Mutations in a nanobody designed against a bacterial ferredoxin

The target was a bacterial ferredoxin, an iron–sulfur electron carrier, or possibly one domain of it. The site combined loops and short helices bearing proline, valine and charged residues. The binder was a 117-residue nanobody, numbered sequentially along its chain. All structures and binding effects were computed and would need confirmation by experiment.

Target sequence: MKRLEAVRMEQCIGCHSCSLACARLVHKKLSWNTAGIRISSAGGLTTGFEARLCVACDPAPCAEVCPTQALKQRKGGGVIVKHDKCIKCGKCAEVCPVDAIYYETESDLPYLCIHCGRCVPFCPHNCIELREIPTHEEE

Starting nanobody: QVQLQESGGGLVQAGGSLRLSCKASGIHIHNYFMTWYRQAPGKERELVALIKINGHPFTVDSVKGRFTISRDNVQNTVYLEMNNLKPEDTAVYYCNAFDLRYRRYYWGQGTQVTVSS

Structure prediction before any mutation:
């Protein structure tokens, strides 16, 4: 199973190309409001940026609390999103351990990274990658 | 070896209180998000409460205001304070730890909570 990971954020320039690519390629929107990856400053005098995105939980708390299965547990981690089943209750965003489920204000629907990797080529400094998640339970 | 050990379950009358404990060994719980699940006979396991890595709690609506999750990083223990218990809270309660970085997870063996009417 692969997931999107922020692997070299010290090289990030804060351009938001990854977020824009996500919104345009996956959701066909012109704004970041549907992007599953969000970039913010790490704060202080550092040049660092942080990426906030879904971490492909298994079990996924967001799927567990969803009353209609608009978010369903994906085999191997993360969730499948079916917006047509969403009753807009907000519970998935509230429960997310990393706060990476974003409700888009006009549709009132949840958006999160689905680990498709379409944003990866748009980072000019290669800060994000699809990576294999280790499946070993202990070492 | 990682182990999660639940304790504090038992038989209690409706309206009563219990405090469940989940003591971890082999991990430091501050690096994990910690969750309580429960499973009633003949039903699927369901989420009850979790505590995020940053310490913020979440509880499901059916127990909101009655159950409180907390953690003690020094004792490496997660608690579930259960108040105003109802017969529908009867279940085996399980503790779960999940490492977001490596997608490693651990389950406890569970503790039985029985609420008599």
């Amino acid at each position: 199973m692969k997931r999107l990971e922020a692997v070299r954020m010290e090289q990030c320039i804060g351009c938001h190309s990854c977020s824009l690519a996500c919104a345009r390629l996956v959701h066909k929107k012109l704004s970041w409001n549907t992007a599953g990856i969000r970039i913010s400053s790490a704060g202080g005098l550092t040049t660092g940026f942080e990426a906030r995105l879904c971490v492909a939980c298994d079990p996924a708390p967001c799927a567990e609390v969803c009353p209609t299965q608009a978010l369903k547990q994906r085999k191997g981690g993360g969730v499948i999103v079916k917006h047509d089943k969403c009753i807009k209750c907000g519970k998935c965003a509230e429960v997310c351990p990393v706060d990476a489920i974003y409700y888009e204000t006009e549709s009132d629907l949840p958006y999160l990274c689905i680990h498709c990797g379409r944003c990866v080529p748009f980072c000019p400094h290669n800060c994000i990658e699809l990576r294999e998640i280790p499946t070993h339970e202990e070492e | 070896q990682v182990q999660l050990q639940e304790s504090g379950g038992g038989l209690v009358q409706a309206g009563g209180s219990l405090r469940l404990s989940c003591k971890a060994s082999g991990i430091h719980i501050h690096n994990y998000f910690m969750t309580w699940y429960r499973q009633a006979p003949g039903k699927e396991r369901e989420l009850v409460a979790l505590i995020k890595i940053n310490g913020h709690p979440f509880t499901v609506d059916s127990v909101k205001g009655r159950f409180t999750i907390s953690r003690d990083n020094v004792q490496n223990t997660v608690y579930l304070e259960m108040n105003n218990l109802k017969p529908e809270d009867t279940a085996v309660y399980y503790c779960n730890a999940f490492d977001l970085r490596y997608r490693r997870y651990y389950w406890g063996q569970g503790t039985q909570v029985t609420v008599s009417s």

Each step mutated the parent sequence, the best design at that point, and was compared with it. Mutations always refer to the nanobody.

Step 1. Following F33Y in CDR1, the complex showed essentially unchanged predicted binding. Phenylalanine had packed against target C57, P61 and P97, and tyrosine kept the C57 and P97 contacts. Its added hydroxyl found no partner, and either ring appeared to suit this apolar patch. The parent sequence was retained.

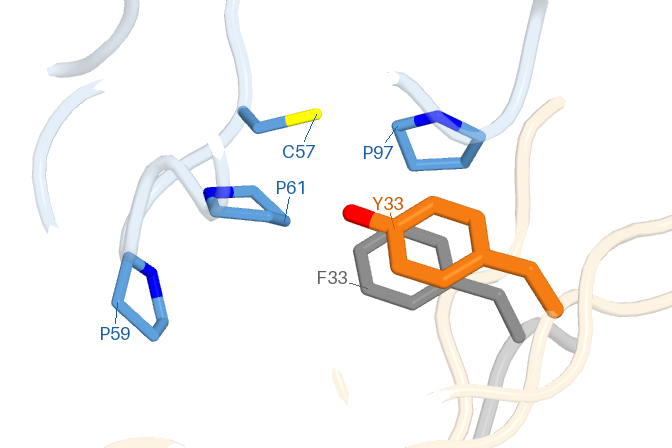
F33Y near target C57, P59, P61 and P97, with the old side chain gray, the new one orange and target residues blue. Throughout, dashed lines are the polar contacts of just the one model drawn; the text follows the consensus of the predictions, so the two can differ.

Step 2. For L100T in CDR3, predicted binding held steady. Leucine had touched target V98 and hydrogen-bonded through its backbone to target R3. Threonine instead met target V55, while nanobody W107 gained contact with target P59. These exchanges may have balanced, and the mutation was not kept.

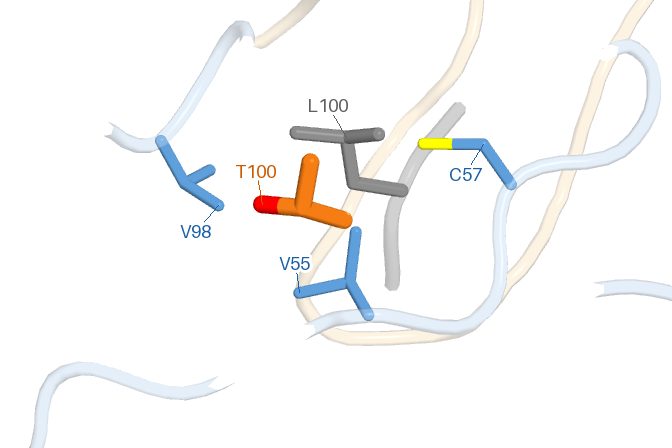
L100T with target V55, C57 and V98.

Step 3. Y105R in CDR3 was predicted to leave complex formation largely unaffected. Tyrosine had rested against target E137, whereas arginine lay along target D58 and P59, hydrogen-bonding to the D58 backbone. The new positive charge formed no salt bridge despite these acidic neighbors. Y105 stayed.

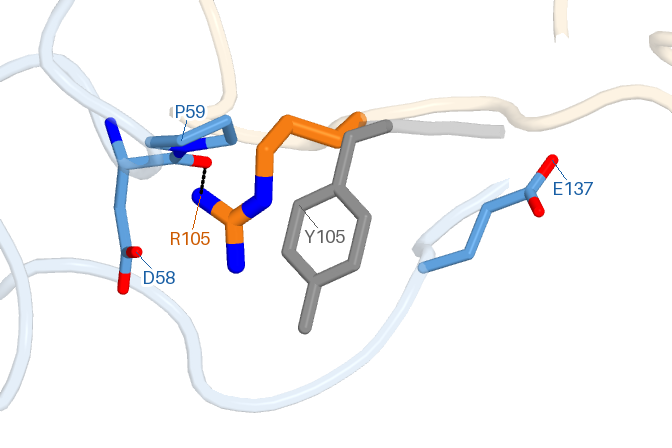
Y105R with target D58, P59 and E137.

Step 4. Following F33Y, I53S, F58Y and F98L together, the complex showed improved predicted binding. Y33 packed on target P61 and P97, leaving C57 but adding a hydrogen bond to the V95 backbone. In CDR2, Y58 covered target V65, E94 and V95 as phenylalanine had, and position 53 made no steady contact before or after. In CDR3, L98 lost phenylalanine's marginal contact with target C57 and D58. Nearby, nanobody H56 gained a hydrogen bond to target E94. No single mutation could be credited, and F33Y alone had been neutral. All four entered the parent sequence.

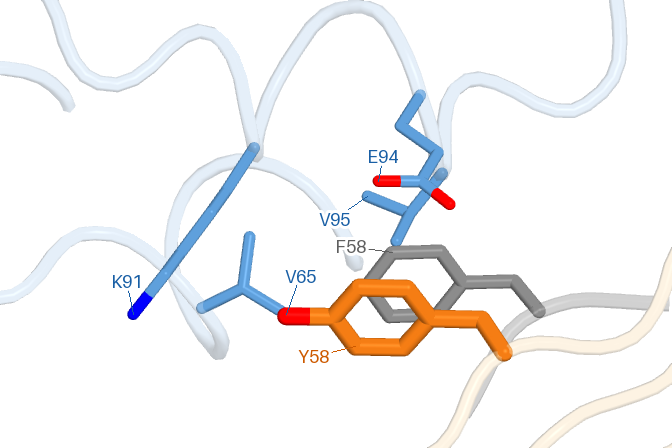
F58Y with target V65, K91, E94 and V95.

Step 5. With R104K in CDR3, predicted binding improved. Arginine had packed against target H136 in the parent sequence, while lysine only grazed target T135. The charge was conserved, and the contacts did not explain the gain. K104 was carried forward.

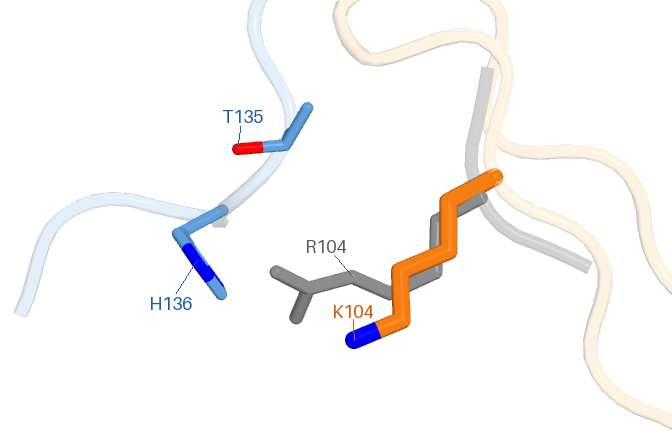
R104K with target T135 and H136.

Step 6. Y58P was predicted to strongly disfavor complex formation. Tyrosine had spanned target V65, E94 and V95, but proline reached only V95, and nanobody H56 lost its bond to target E94. Proline probably covered too little of this helical surface and may also have distorted the nanobody backbone. It was discarded.

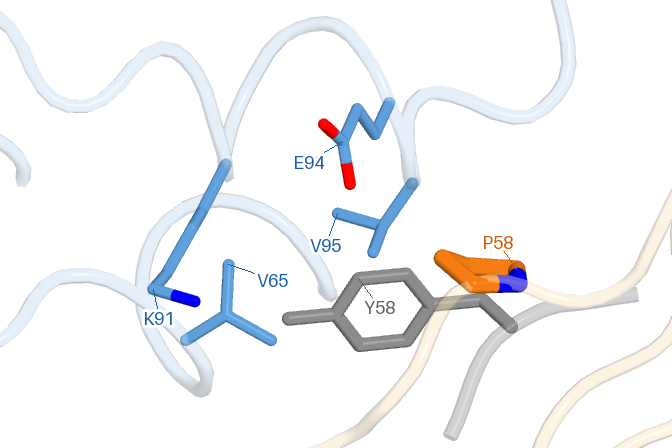
Y58P with target V65, K91, E94 and V95.

Step 7. Following L100N, the complex showed impaired predicted binding. Leucine had by then settled against target P97. Asparagine instead touched target C57 and formed hydrogen bonds involving its own backbone with target R3, and the backbone of target D58. Nanobody Y105 lost its hold on D58. The amide may have displaced a useful neighbor while giving up apolar packing, so that extra polar contacts brought no benefit. L100 remained.

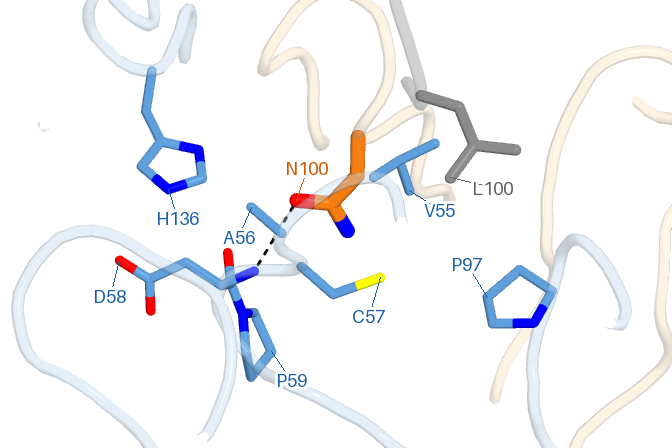
L100N with target V55, C57, D58 and P97.

Step 8. For R101K in CDR3, predicted binding held steady. The backbone of R101 had hydrogen-bonded to target R3, which lysine only brushed. That bond therefore seemed dispensable, at least with the charge preserved. The parent sequence was unchanged.

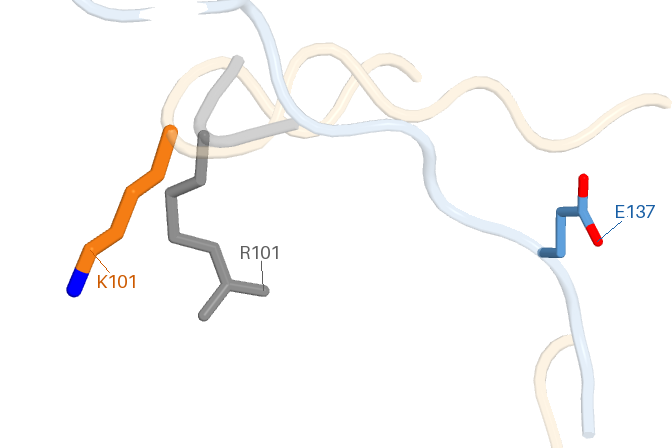
R101K with target E137.

Step 9. Y58Q was predicted to disfavor complex formation markedly. Glutamine made only a glancing contact with target E94, abandoning V65 and V95, and nanobody H56 again lost its bond to E94. Since both a flexible polar residue and proline fared poorly, the broad aromatic face was probably what mattered here. Y58 was retained.

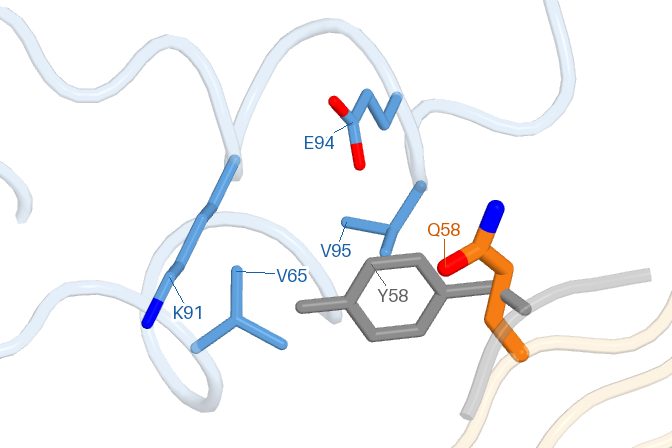
Y58Q with target V65, K91, E94 and V95.

Step 10. Following Y33H, the complex showed weaker predicted binding. Tyrosine had packed on target P61, V95 and P97 and hydrogen-bonded to the V95 backbone. Histidine kept only the P97 contact, suggesting that its smaller, more polar ring filled this patch less well. It was not adopted.

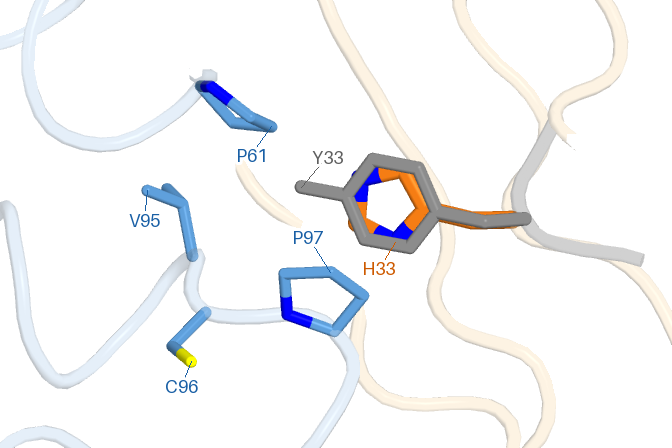
Y33H with target P61, V95, C96 and P97.

Step 11. With Y32D in CDR1, predicted binding deteriorated sharply. Neither residue contacted the target steadily, so the effect seemed indirect. Nanobody H56, L100 and R101 lost their contacts with target E94, P97 and R3, respectively. Tyrosine may have supported the binding loops, or aspartate may have been repelled by the acidic site. Y32 stayed.

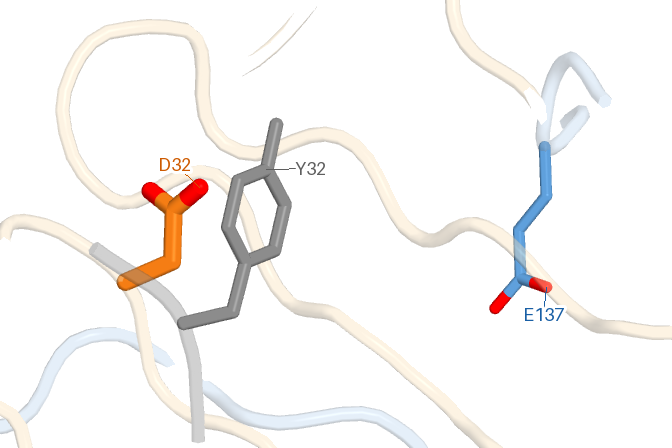
Y32D with target E137.

Step 12. Y102L in CDR3 was predicted to have little effect on complex formation. Tyrosine had leaned on target P134, whereas leucine had no steady partner, and nanobody R101 and R103 each lost a contact. Packing at P134 apparently contributed little. The parent sequence was kept.

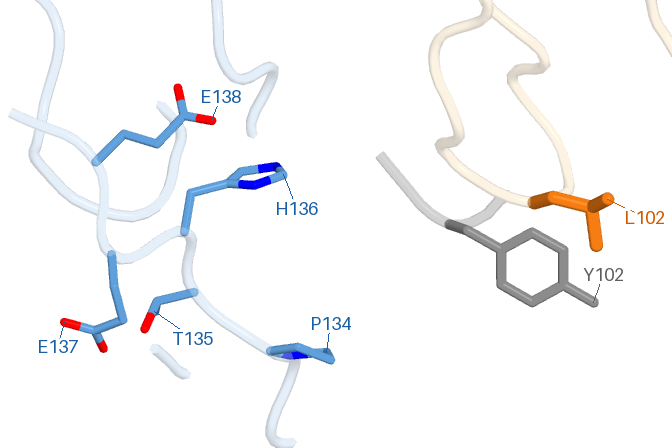
Y102L with target residues P134 to E138.

Step 13. Following K52Q in CDR2, the complex showed severely impaired predicted binding. Glutamine preserved lysine's hydrogen bonds to the backbone of target E94 and C96 but could not form its salt bridge with target D99. Nanobody H56 also lost its bond to target E94. Positive charge thus appeared important here, beyond hydrogen bonding alone, and K52 was retained.

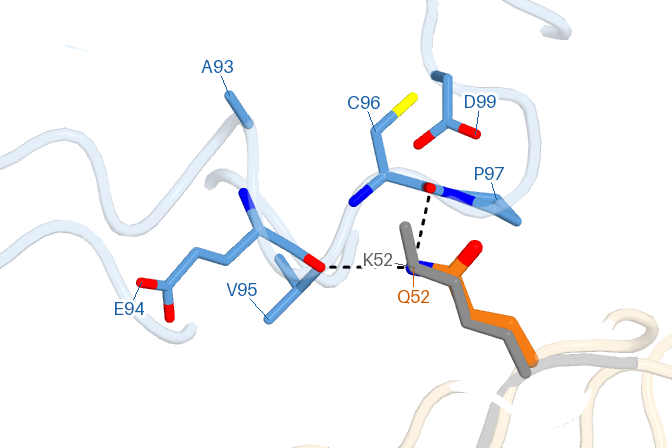
K52Q with target E94, C96, P97 and D99.

Step 14. For Y33E, predicted binding deteriorated. Like histidine, glutamate touched only target P97, losing the packing on P61 and V95 and the bond to the V95 backbone. A carboxylate was probably a poor substitute for a large ring on this apolar surface. The mutation was dropped.

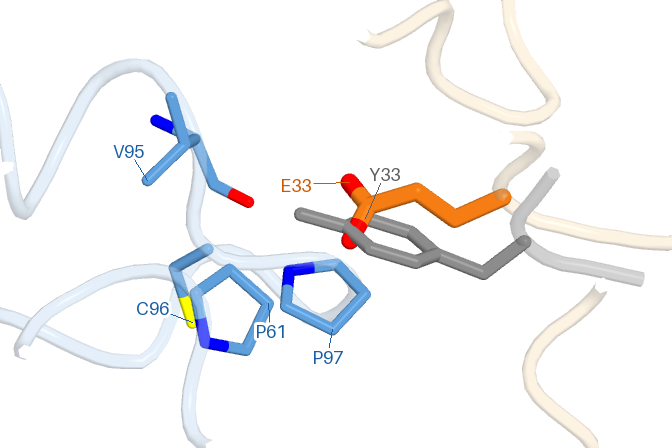
Y33E with target P61, V95, C96 and P97.

Step 15. L100T was predicted to favor complex formation. Leucine had packed on target P97, whereas threonine met target V98. Nanobody L98 took over P97, and framework residues Y37 and L47 gained contact with target P59 and P61. The compact side chain may have allowed closer seating while still offering a methyl group, which asparagine lacked. Because L100T had been neutral in step 2, its benefit seemed to depend on the intervening mutations. It was kept.

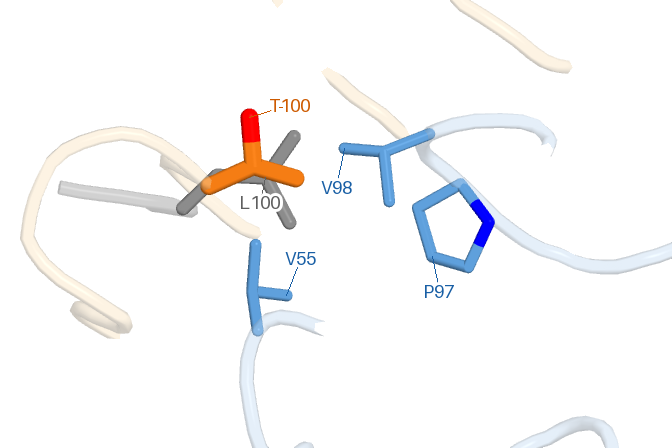
L100T with target V55, P97 and V98.

The best design overall carried F33Y, I53S, F58Y, F98L, L100T and R104K. Its predicted binding was far better than that of the starting nanobody, although the modelled interface was only moderately certain.

Final nanobody: QVQLQESGGGLVQAGGSLRLSCKASGIHIHNYYMTWYRQAPGKERELVALIKSNGHPYTVDSVKGRFTISRDNVQNTVYLEMNNLKPEDTAVYYCNALDTRYRKYYWGQGTQVTVSS

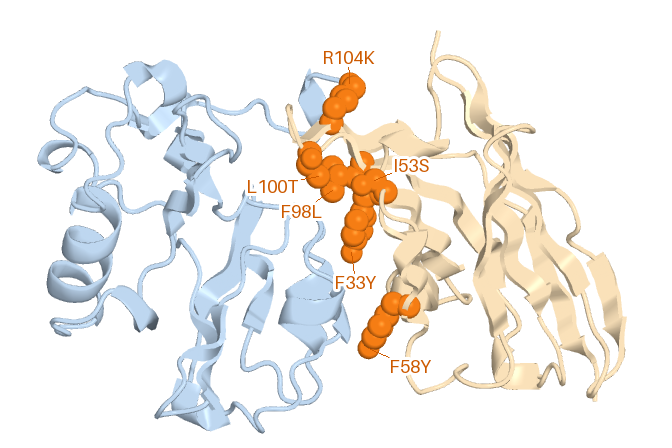
The final complex, with the target pale blue, the nanobody pale orange and side chains differing from the start as orange spheres.

The predictions favored a binder that covered the target's proline and valine patches with large aromatic rings: Y33 over target P61, V95 and P97, and Y58 over target V65, E94 and V95. Between these they favored a positive charge, K52, paired with target D99. The hydrogen bond from nanobody H56 to target E94 disappeared in every large decline, although H56 itself was never varied.

In CDR3, the predictions favored threonine at position 100, given the other retained mutations, and lysine at 104, which paired with target E139 in the final model. Nanobody positions 101, 102 and 105 each tolerated the one substitution tried. The changes to avoid were histidine or glutamate at 33, proline or glutamine at 58, loss of charge at 52, asparagine at 100, and aspartate at 32, even though that last position made no steady contact with the target.